# A nanobody on the Leu26 helix: a walk through one computed interface

## The surface being covered

Let us begin with the target, a putative enzyme related to lactoylglutathione lyase from Roseateles. The binder, a nanobody, covered a helix carrying Leu19, Asn22, Phe23, Glu25, Leu26 and Gln27, and the loop after it, with Gly29, Leu30 and Asp31. Beside these lay a second helix with Trp85, Gln88 and Gln89, while Lys35 sat on a nearby strand. It was a mixed surface: a greasy center around Leu26, acidic groups at Glu25 and Asp31, and an exposed aromatic ring at Trp85.

Everything here, structures and outcomes alike, was computed by a prediction model; no assay measured any of it.

Target sequence: MLHSHGIAHVGLRVADLTLVSNFYELQVGLDALEKHDGCHIFSIGGGALLEIWSGGVASSTKKTPAQQSSRFSFAVGRLEPAMAWLLQQGVRPSSEIGDYLGTRWVHYQDPEGNTFGVVDKNGTR

Starting nanobody sequence: QVQLVESGGGLVQPGGSLRLSCVASGFTISNNRFNWFRQAPGKEREFVAGVGSDSSSTYYADSVKGRFTVSRDDAKNTVYLQMNSLKPEDTGVYYCKRLQSTAFADLWGQGTQVTVSS

Here is the predicted structure of the unmutated complex.
Amino acid sequence: MLHSHGIAHVGLRVADLTLVSNFYELQVGLDALEKHDGCHIFSIGGGALLEIWSGGVASSTKKTPAQQSSRFSFAVGRLEPAMAWLLQQGVRPSSEIGDYLGTRWVHYQDPEGNTFGVVDKNGTR
Amino acid sequence: QVQLVESGGGLVQPGGSLRLSCVASGFTISNNRFNWFRQAPGKEREFVAGVGSDSSSTYYADSVKGRFTVSRDDAKNTVYLQMNSLKPEDTGVYYCKRLQSTAFADLWGQGTQVTVSS
């Protein structure tokens, strides 16, 4: 059996590293740990990392939901305060609020249309 | 006391320029990130520009990209917003904000009025 201790990092490959990295740092407010040529690394809590790598396929339009192979979510204490803070930063949701068995979430997109979520950690299980 | 104080606002004609300053006191701006926001009468506060702890890390709203430049001078404990090619739509109260981090909560300045009118 794989005895996982959780997700160690999420890798995101992008066409414009500077643009996407600055979005996560300055609008989403993630703490930058390291910025190497071609890779910027952020702390996302719990010892986990968001790694943003250059070398993605350039697109003239944002990715659609159908173009997502996977997505990731940040766990927060309460959904509405987190959404209000992101809105103040100019970051608007790309979905309605979901609710399933007390777990609540909402989705957002970065400048290239990569989806991330925010999940209320106090909701369930 | 910990605070941010904006200055440099004023009345300017369309096409003019202004440079806003945000002076921090009670803490050093090193390792902090800063955003500029603006609020027009009857509208919500909107993001304008941001600068990371590395002065080369910058991000701009589409409406100001190419016209505004955000910068910082850690030796003077000051963040700047250079506003060029000003338009009437740029009118509002401009606020400096220290971004929340593990070490620090969000901190807002009091704002400085910018009016672009002929």
């Amino acid at each position: 059996m794989l005895h996982s201790h959780g997700i160690a990092h999420v890798g995101l490959r992008v066409a414009d590293l500077t643009l996407v990295s600055n979005f996560y740092e300055l609008q989403v407010g993630l703490d930058a740990l390291e910025k190497h040529d071609g890779c910027h690394i952020f702390s996302i809590g719990g010892g986990a990392l968001l790694e943003i790598w250059s070398g993605g396929v350039a697109s003239s339009t944002k990715k659609t939901p159908a173009q997502q192979s996977s997505r990731f979510s940040f766990a927060v204490g309460r959904l509405e305060p987190a959404m209000a803070w992101l809105l103040q930063q100019g970051v608007r949701p790309s979905s309605e609020i979901g609710d399933y068995l007390g777990t609540r979430w909402v989705h957002y997109q970065d400048p290239e249309g990569n989806t991330f979520g925010v999940v209320d950690k106090n909701g369930t299980r | 006391q910990v605070q941010l104080v904006e200055s440099g606002g004023g009345l300017v004609q369309p096409g003019g320029s202004l440079r806003l300053s945000c002076v921090a006191s009670g803490f050093t701006i090193s390792n902090n990130r800063f955003n500029w926001f603006r609020q027009a009468p009857g509208k919500e506060r909107e993001f304008v520009a941001g600068v990371g702890s590395d002065s080369s890390s910058t991000y701009y709203a589409d409406s100001v990209k190419g016209r505004f430049t955000v910068s910082r001078d850690d030796a003077k404990n000051t963040v700047y917003l250079q506003m060029n090619s000003l338009k009437p739509e740029d009118t509002g109260v401009y606020y400096c904000k220290r971004l929340q981090s593990t070490a620090f909560a969000d901190l807002w300045g009091q704002g400085t009025q910018v009016t672009v009118s002929s």

Residues are numbered sequentially along each chain as shown. The starting nanobody reached the target with all three of its variable loops (CDR1, CDR2 and CDR3) and part of its framework. Each variant below was compared with the parent sequence, meaning the best design up to that point.

## CDR2 along the Leu26 helix

The first variant placed leucine in place of Ser57, in CDR2. In the parent sequence, Ser57 made a hydrogen bond to the target's Lys35. The replacement was far inferior by the score, and the parent sequence stayed as it was. The model could not settle on a credible placement for the variant, so there were no new contacts to read. A likely reason is polarity: leucine cannot hydrogen-bond through its side chain, which left the lysine without its partner.

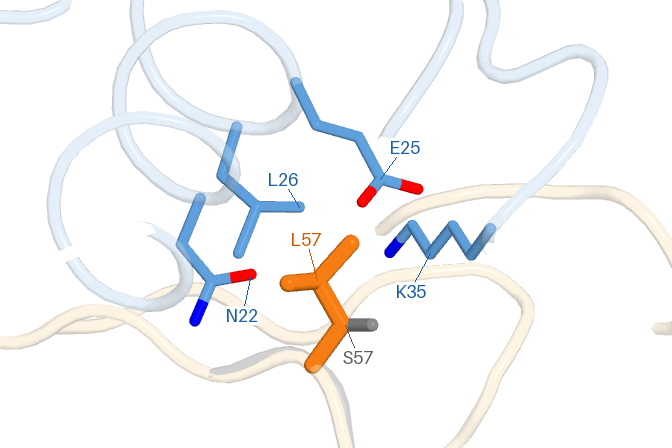
Close-up of leucine in place of Ser57, laid onto the earlier design's pose, with the old side chain in gray, the new one in orange and the target's Asn22, Glu25, Leu26 and Lys35 in blue. Here and below, any dashes link polar atoms that lie close in one sampled model; the text goes by what most predictions agree on, which may be fewer bonds.

The second variant carried two replacements: asparagine in place of Tyr59 in CDR2, and threonine in place of Lys97 in CDR3. Tyr59 lay against the target's Leu19, Asn22, Phe23, Leu26 and Gln27, and also hydrogen-bonded to Gln27. Lys97 hydrogen-bonded to Gln88 and Gln89. Together the changes brought a large predicted loss, and neither was kept. Again no reliable pose emerged. The pair removed both an aromatic ring and a long charged side chain, and this variant alone could not say which mattered more.

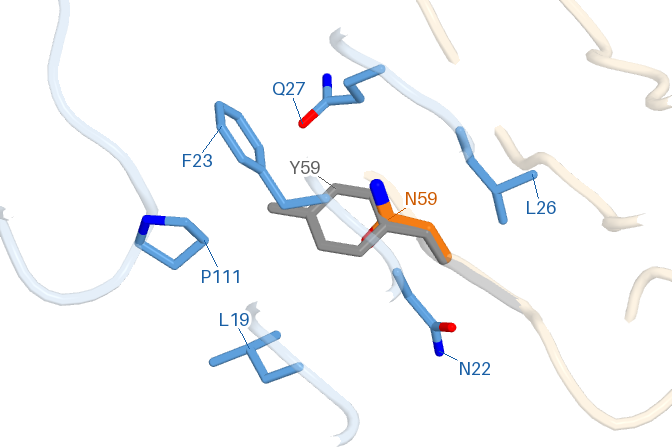
Close-up of asparagine in place of Tyr59, laid onto the earlier design's pose, with the target's Leu19, Asn22, Phe23, Leu26, Gln27 and Pro111.

Next came threonine in place of Ser53 in CDR2, with proline in place of Gln100 in CDR3. Both old residues were marginal: Ser53 only brushed the target's Glu25, and Gln100 only brushed Gly29. Predicted binding was essentially unchanged, and the parent sequence was retained. Thr53 still grazed Glu25, while Pro100 now rested against Trp85. The contacts do not explain why this new touch brought no gain.

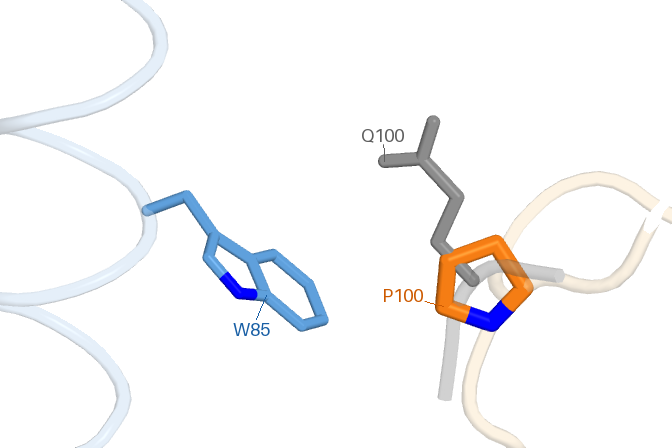
Close-up of proline in place of Gln100, with the target's Trp85.

Then valine was put in place of Thr58, also in CDR2. Thr58 hydrogen-bonded to the target's Asn22, but through its backbone rather than its side chain. This variant was predicted to bind more tightly, and Val58 was carried forward into a new parent sequence. The backbone hydrogen bond to Asn22 remained. That fits a contact that does not depend on the side chain, though the gain itself is not visible in the contacts. Perhaps it helped that valine has no hydroxyl group to bury.

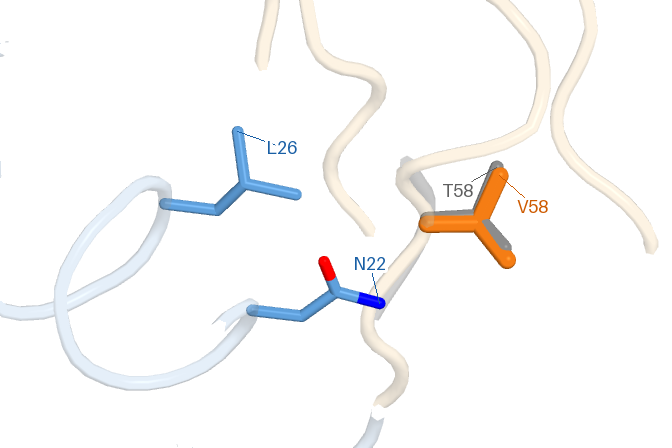
Close-up of valine in place of Thr58, with the target's Asn22 and Leu26.

## CDR1 and the loop after the helix

Attention now shifts to CDR1. One variant combined lysine in place of Arg33 with tryptophan in place of Gly50 in CDR2. Arg33 was a busy residue. Its side chain hydrogen-bonded to the target's backbone at Glu25, Gly29 and Leu30, lay against Glu25, Leu26 and Gly29, and formed a salt bridge with Asp31. Gly50 made only slight contact with Leu26. The double replacement was far inferior by the score and was dropped, with no dependable pose predicted. Lysine keeps the positive charge but has fewer groups for hydrogen bonding, while tryptophan adds great bulk where there had been none. Either could have been responsible.

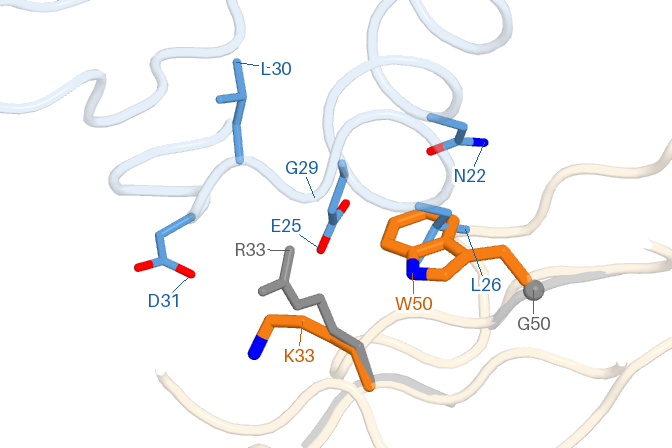
Close-up of lysine in place of Arg33 and tryptophan in place of Gly50, laid onto the earlier design's pose, with the target's Asn22, Glu25, Leu26, Gly29, Leu30 and Asp31.

A single replacement followed: tyrosine in place of Asn35, also in CDR1. The side chain of Asn35 hydrogen-bonded to the target's backbone at Leu26. Predicted binding was sharply reduced, and asparagine stayed. The model offered no trustworthy arrangement for the variant. Size is the simplest inference, since tyrosine is much larger than the asparagine it replaced.

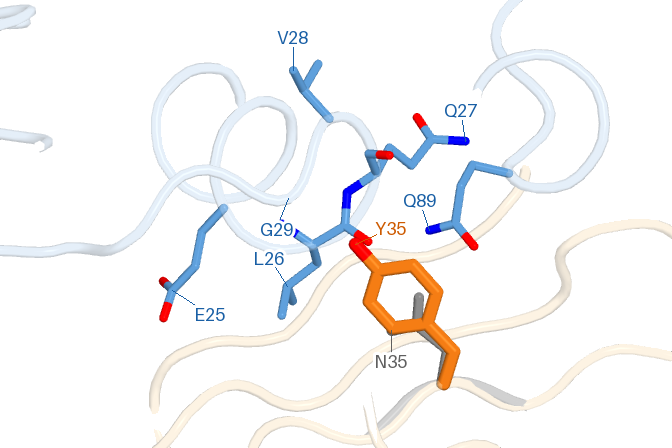
Close-up of tyrosine in place of Asn35, laid onto the earlier design's pose, with the target's Glu25, Leu26, Gln27, Val28, Gly29 and Gln89.

## The base of CDR3 and the glutamine pair

Lys97 came up again, this time alone, with alanine in its place. As before, the lysine hydrogen-bonded to the target's Gln88 and Gln89. The variant was predicted to bind much more weakly, and the parent sequence held. Its pose could not be determined with any confidence. Alanine's short, nonpolar side chain cannot hydrogen-bond, so the two glutamines probably lost their partner.

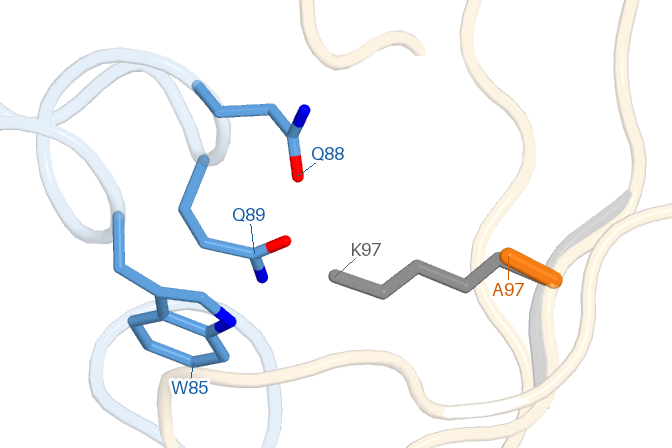
Close-up of alanine in place of Lys97, laid onto the earlier design's pose, with the target's Trp85, Gln88 and Gln89.

The following variant joined alanine in place of Gly50 with proline in place of Leu99, a CDR3 residue that lay against the target's Leu26. Gly50 still made only slight contact with that same leucine. There was a large predicted loss, and both replacements were discarded. No firm pose was available. Proline is more rigid than leucine and may have disturbed the loop, but the alanine came with it, so the blame cannot be assigned.

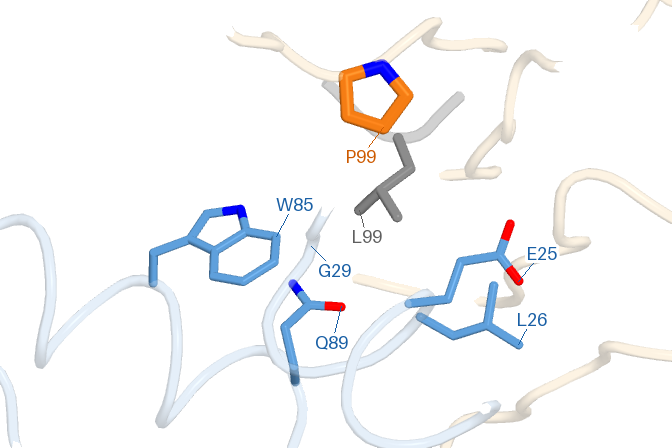
Close-up of proline in place of Leu99, with the target's Glu25, Leu26, Gly29, Trp85 and Gln89.

Serine was then tested in place of Lys97, whose hydrogen bonds to Gln88 and Gln89 were still present in the parent sequence. By the score, this variant too was far inferior, and lysine was retained. The prediction gave no pose worth interpreting. Serine is polar, so polarity alone was apparently not enough; its side chain is probably too short to do the work of lysine.

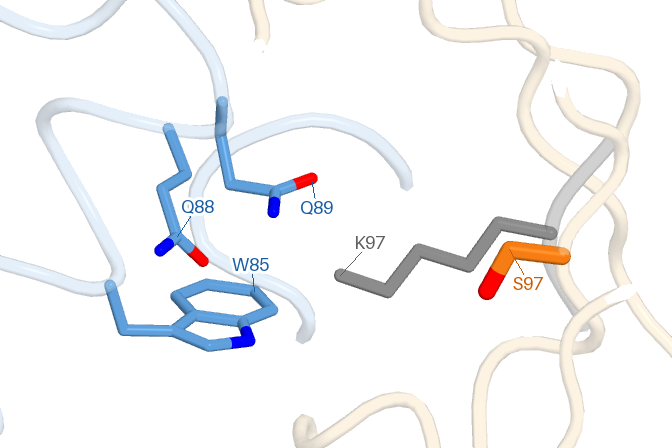
Close-up of serine in place of Lys97, with the target's Trp85, Gln88 and Gln89.

Back in CDR2, tryptophan in place of Val51 was paired with valine in place of Tyr59. Val51 made slight contact with the target's Leu26. Tyr59 lay against Leu19, Asn22, Phe23, Leu26, Gln27 and Pro111, and hydrogen-bonded to Gln27. The pair caused a severe drop in predicted binding, and the parent sequence was unchanged. Its placement on the target was left unresolved. Valine is greasy but has neither the aromatic ring nor the hydroxyl group of tyrosine, which may have mattered. The bulky Trp51 is an equally possible cause.

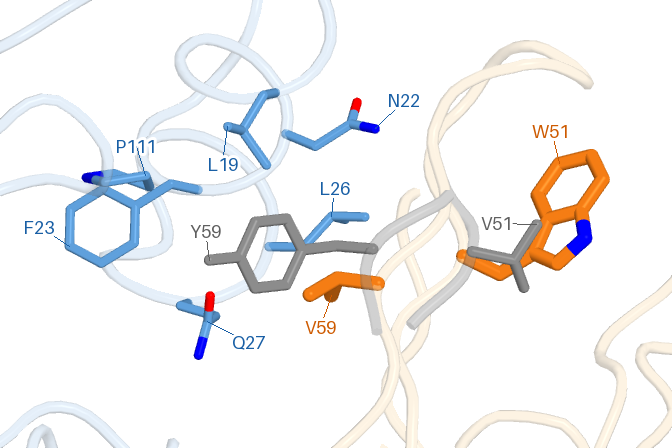
Close-up of valine in place of Tyr59 and tryptophan in place of Val51, with the target's Leu19, Asn22, Phe23, Leu26, Gln27 and Pro111.

## Around Glu25 and Asp31

Arg33 returned on its own, with serine in its place. The arginine still made its hydrogen bonds to the backbone of Glu25, Gly29 and Leu30, its salt bridge with Asp31, and its contacts with Glu25, Leu26 and Gly29. Predicted binding fell by a wide margin, and Arg33 stayed. No convincing pose was found. Serine is short and uncharged, so it could not pair with the acidic Asp31.

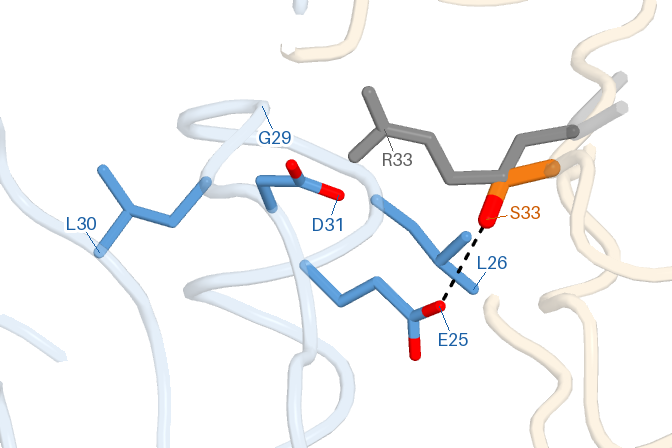
Close-up of serine in place of Arg33, with the target's Glu25, Leu26, Gly29, Leu30 and Asp31.

Another double variant put tyrosine in place of Ser53 and isoleucine in place of Thr102 in CDR3. Both old residues had only light contact, Ser53 with Glu25 and Thr102 with Asp31. Even so, the variant was far inferior by the score and was not adopted. The model gave no clear picture of how it would sit. The light contacts do not account for so large a loss. Added bulk at one position or lost polarity at the other might have contributed.

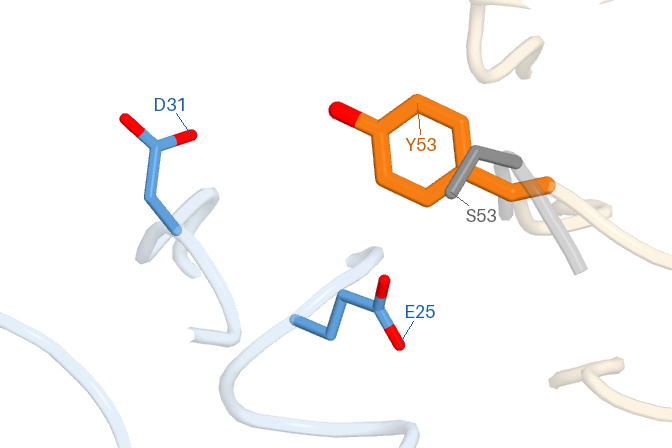
Close-up of tyrosine in place of Ser53, with the target's Glu25 and Asp31.

Two tryptophans came next, one in place of Asn35 and one in place of Gly52 in CDR2. Asn35 hydrogen-bonded to the backbone of Leu26, and Gly52 lightly touched Glu25 and Leu26. This variant was predicted to bind far more weakly, so neither tryptophan was kept. Once more, its position on the target remained uncertain. Two large side chains in place of small ones probably crowded a close-fitting surface, though their effects cannot be separated.

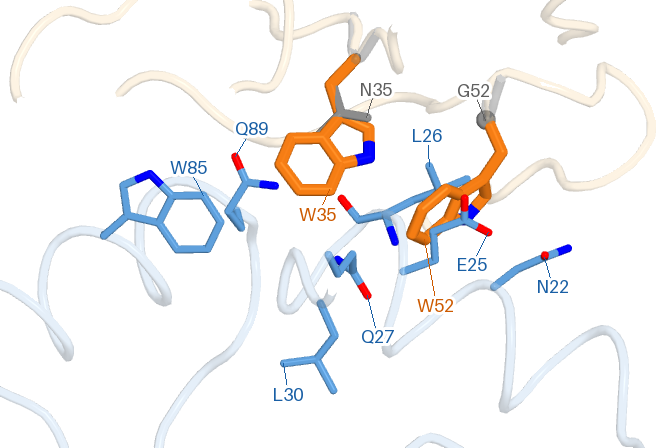
Close-up of tryptophan in place of Gly52 and of Asn35, laid onto the earlier design's pose, with the target's Asn22, Glu25, Leu26, Gln27, Leu30, Trp85 and Gln89.

## The CDR3 tip and Trp85

At the far end of CDR3, glutamine was placed in place of Asp106, which hydrogen-bonded to the target's Trp85. Predicted binding was improved, and Gln106 joined Val58 in the new parent sequence. Gln106 now lay against Trp85. Elsewhere, Asn35 gained a hydrogen bond to Gln89 and Ser101 gained one to Asp31, while Tyr59 lost its hydrogen bond to Gln27. One plausible reason is charge: a neutral side chain may rest against an aromatic ring more easily than a negatively charged one.

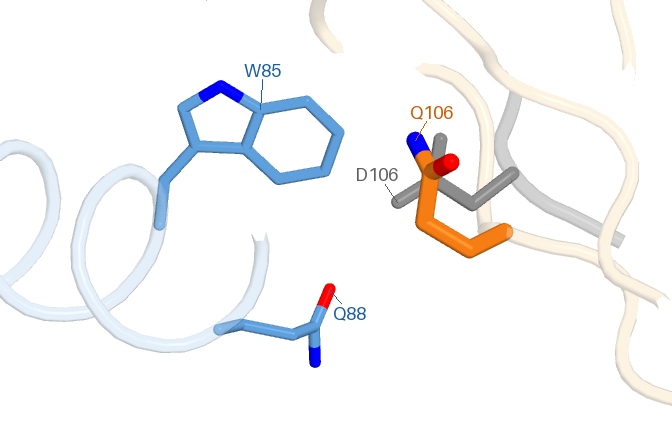
Close-up of glutamine in place of Asp106, with the target's Trp85 and Gln88.

Proline in place of Gln100 then reappeared, now with lysine in place of Thr102. Gln100 grazed Trp85, and Thr102 had no lasting contact with the target. This combination was superior by the score, and both replacements were carried forward. Pro100 lay against Trp85, while Lys102 made no steady contact. In exchange, Leu99 and Gln106 no longer rested on Trp85, and Ser101 lost its hydrogen bond to Asp31. The contacts therefore do not fully explain the gain. Proline's nonpolar surface suits an aromatic ring, but the same proline, paired earlier with Thr53, had brought no change, so the credit stays with the combination.

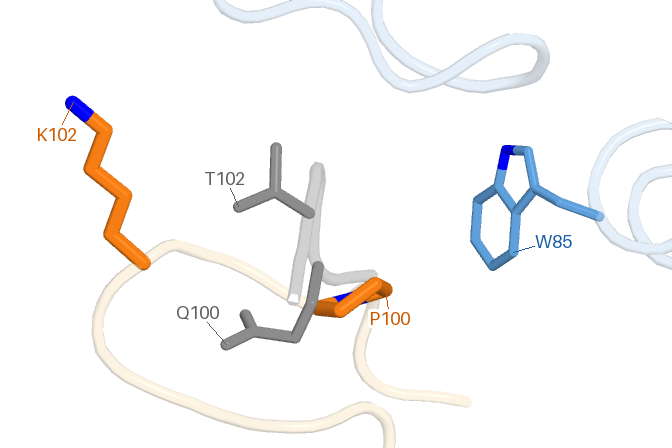
Close-up of proline in place of Gln100 and lysine in place of Thr102, with the target's Trp85.

Proline was also put in place of Ala105, a CDR3 residue without steady contact to the target. The score barely moved, and alanine stayed. Pro105 made no steady contact either, which fits a position that appears to face away from the interface.

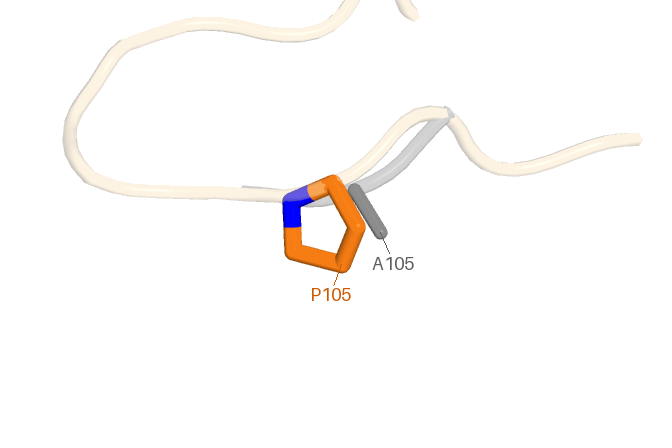
Close-up of proline in place of Ala105; no target residue is close enough to be drawn.

## The Lys35 edge, revisited

One more variant paired phenylalanine in place of Asn32 in CDR1 with threonine in place of Ser57. Asn32 had no steady contact, and Ser57 still hydrogen-bonded to Lys35. Predicted binding was level with that of the parent sequence, which was therefore kept. Phe32 found no steady contact. Thr57 kept the hydrogen bond to Lys35 and also lay against Leu26. Threonine shares serine's hydroxyl group, which may be why it was tolerated.

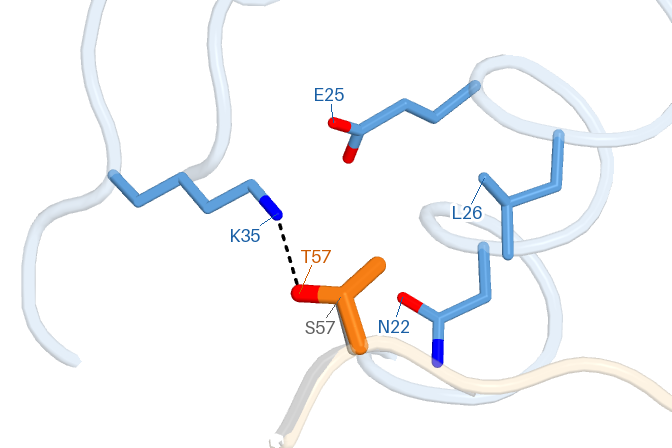
Close-up of threonine in place of Ser57, with the target's Asn22, Glu25, Leu26 and Lys35.

The best design overall was thus the parent sequence with Val58, Pro100, Lys102 and Gln106. It was far superior to the starting nanobody by the score, and its predicted interface was a confident one.

Final nanobody sequence: QVQLVESGGGLVQPGGSLRLSCVASGFTISNNRFNWFRQAPGKEREFVAGVGSDSSSVYYADSVKGRFTVSRDDAKNTVYLQMNSLKPEDTGVYYCKRLPSKAFAQLWGQGTQVTVSS

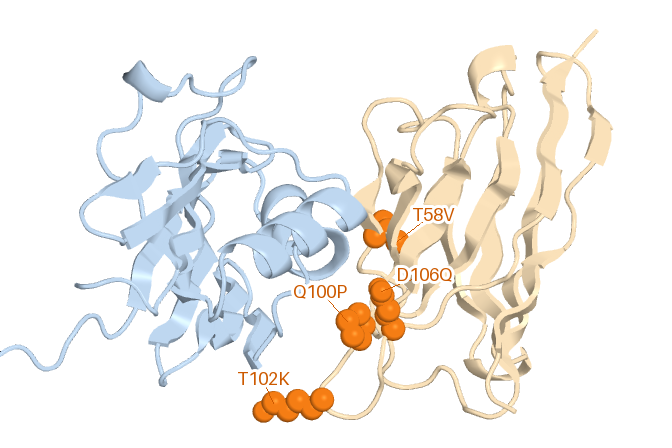
The whole final complex, with the target in pale blue, the binder in pale orange, and the side chains that differ from the start as orange spheres.

## What this target wants from a binder

The predictions favored arginine at position 33, where a long, positively charged side chain could meet both Asp31 and the backbone of the neighboring loop. Serine alone was costly there; lysine also failed, but only alongside Trp50. At position 97 the case was clearer: lysine was favored opposite Gln88 and Gln89, and both alanine and serine, each tested alone, did badly.

At position 35 the predictions favored a compact, polar asparagine against the backbone of Leu26. Tyrosine alone was poor, and tryptophan was poor in company with Trp52. Position 57 favored a small side chain with a hydroxyl group near Lys35: serine served well, threonine was tolerated alongside Phe32, and leucine was not accepted.

Tyr59 covered much of the greasy helix surface, and an aromatic residue there looks worth keeping. That advice is tentative, because both of its replacements came with another change. The same caution applies to Leu99 against Leu26, and to keeping positions 50 to 53 small where they approach the helix. Thr53 was harmless in its pairing, whereas the bulky residues in this stretch appeared only in combinations that failed.

Position 58 touched Asn22 through its backbone, which left the side chain free to change, and valine was favored. Near Trp85, the predictions favored neutral glutamine over aspartate at position 106, and proline at 100 when joined with lysine at 102. Phe37, Phe47 and Trp108 lay against the target's glutamines, and Glu44 paired with Arg92 in the final model. None of these was varied, so their importance remains an open question.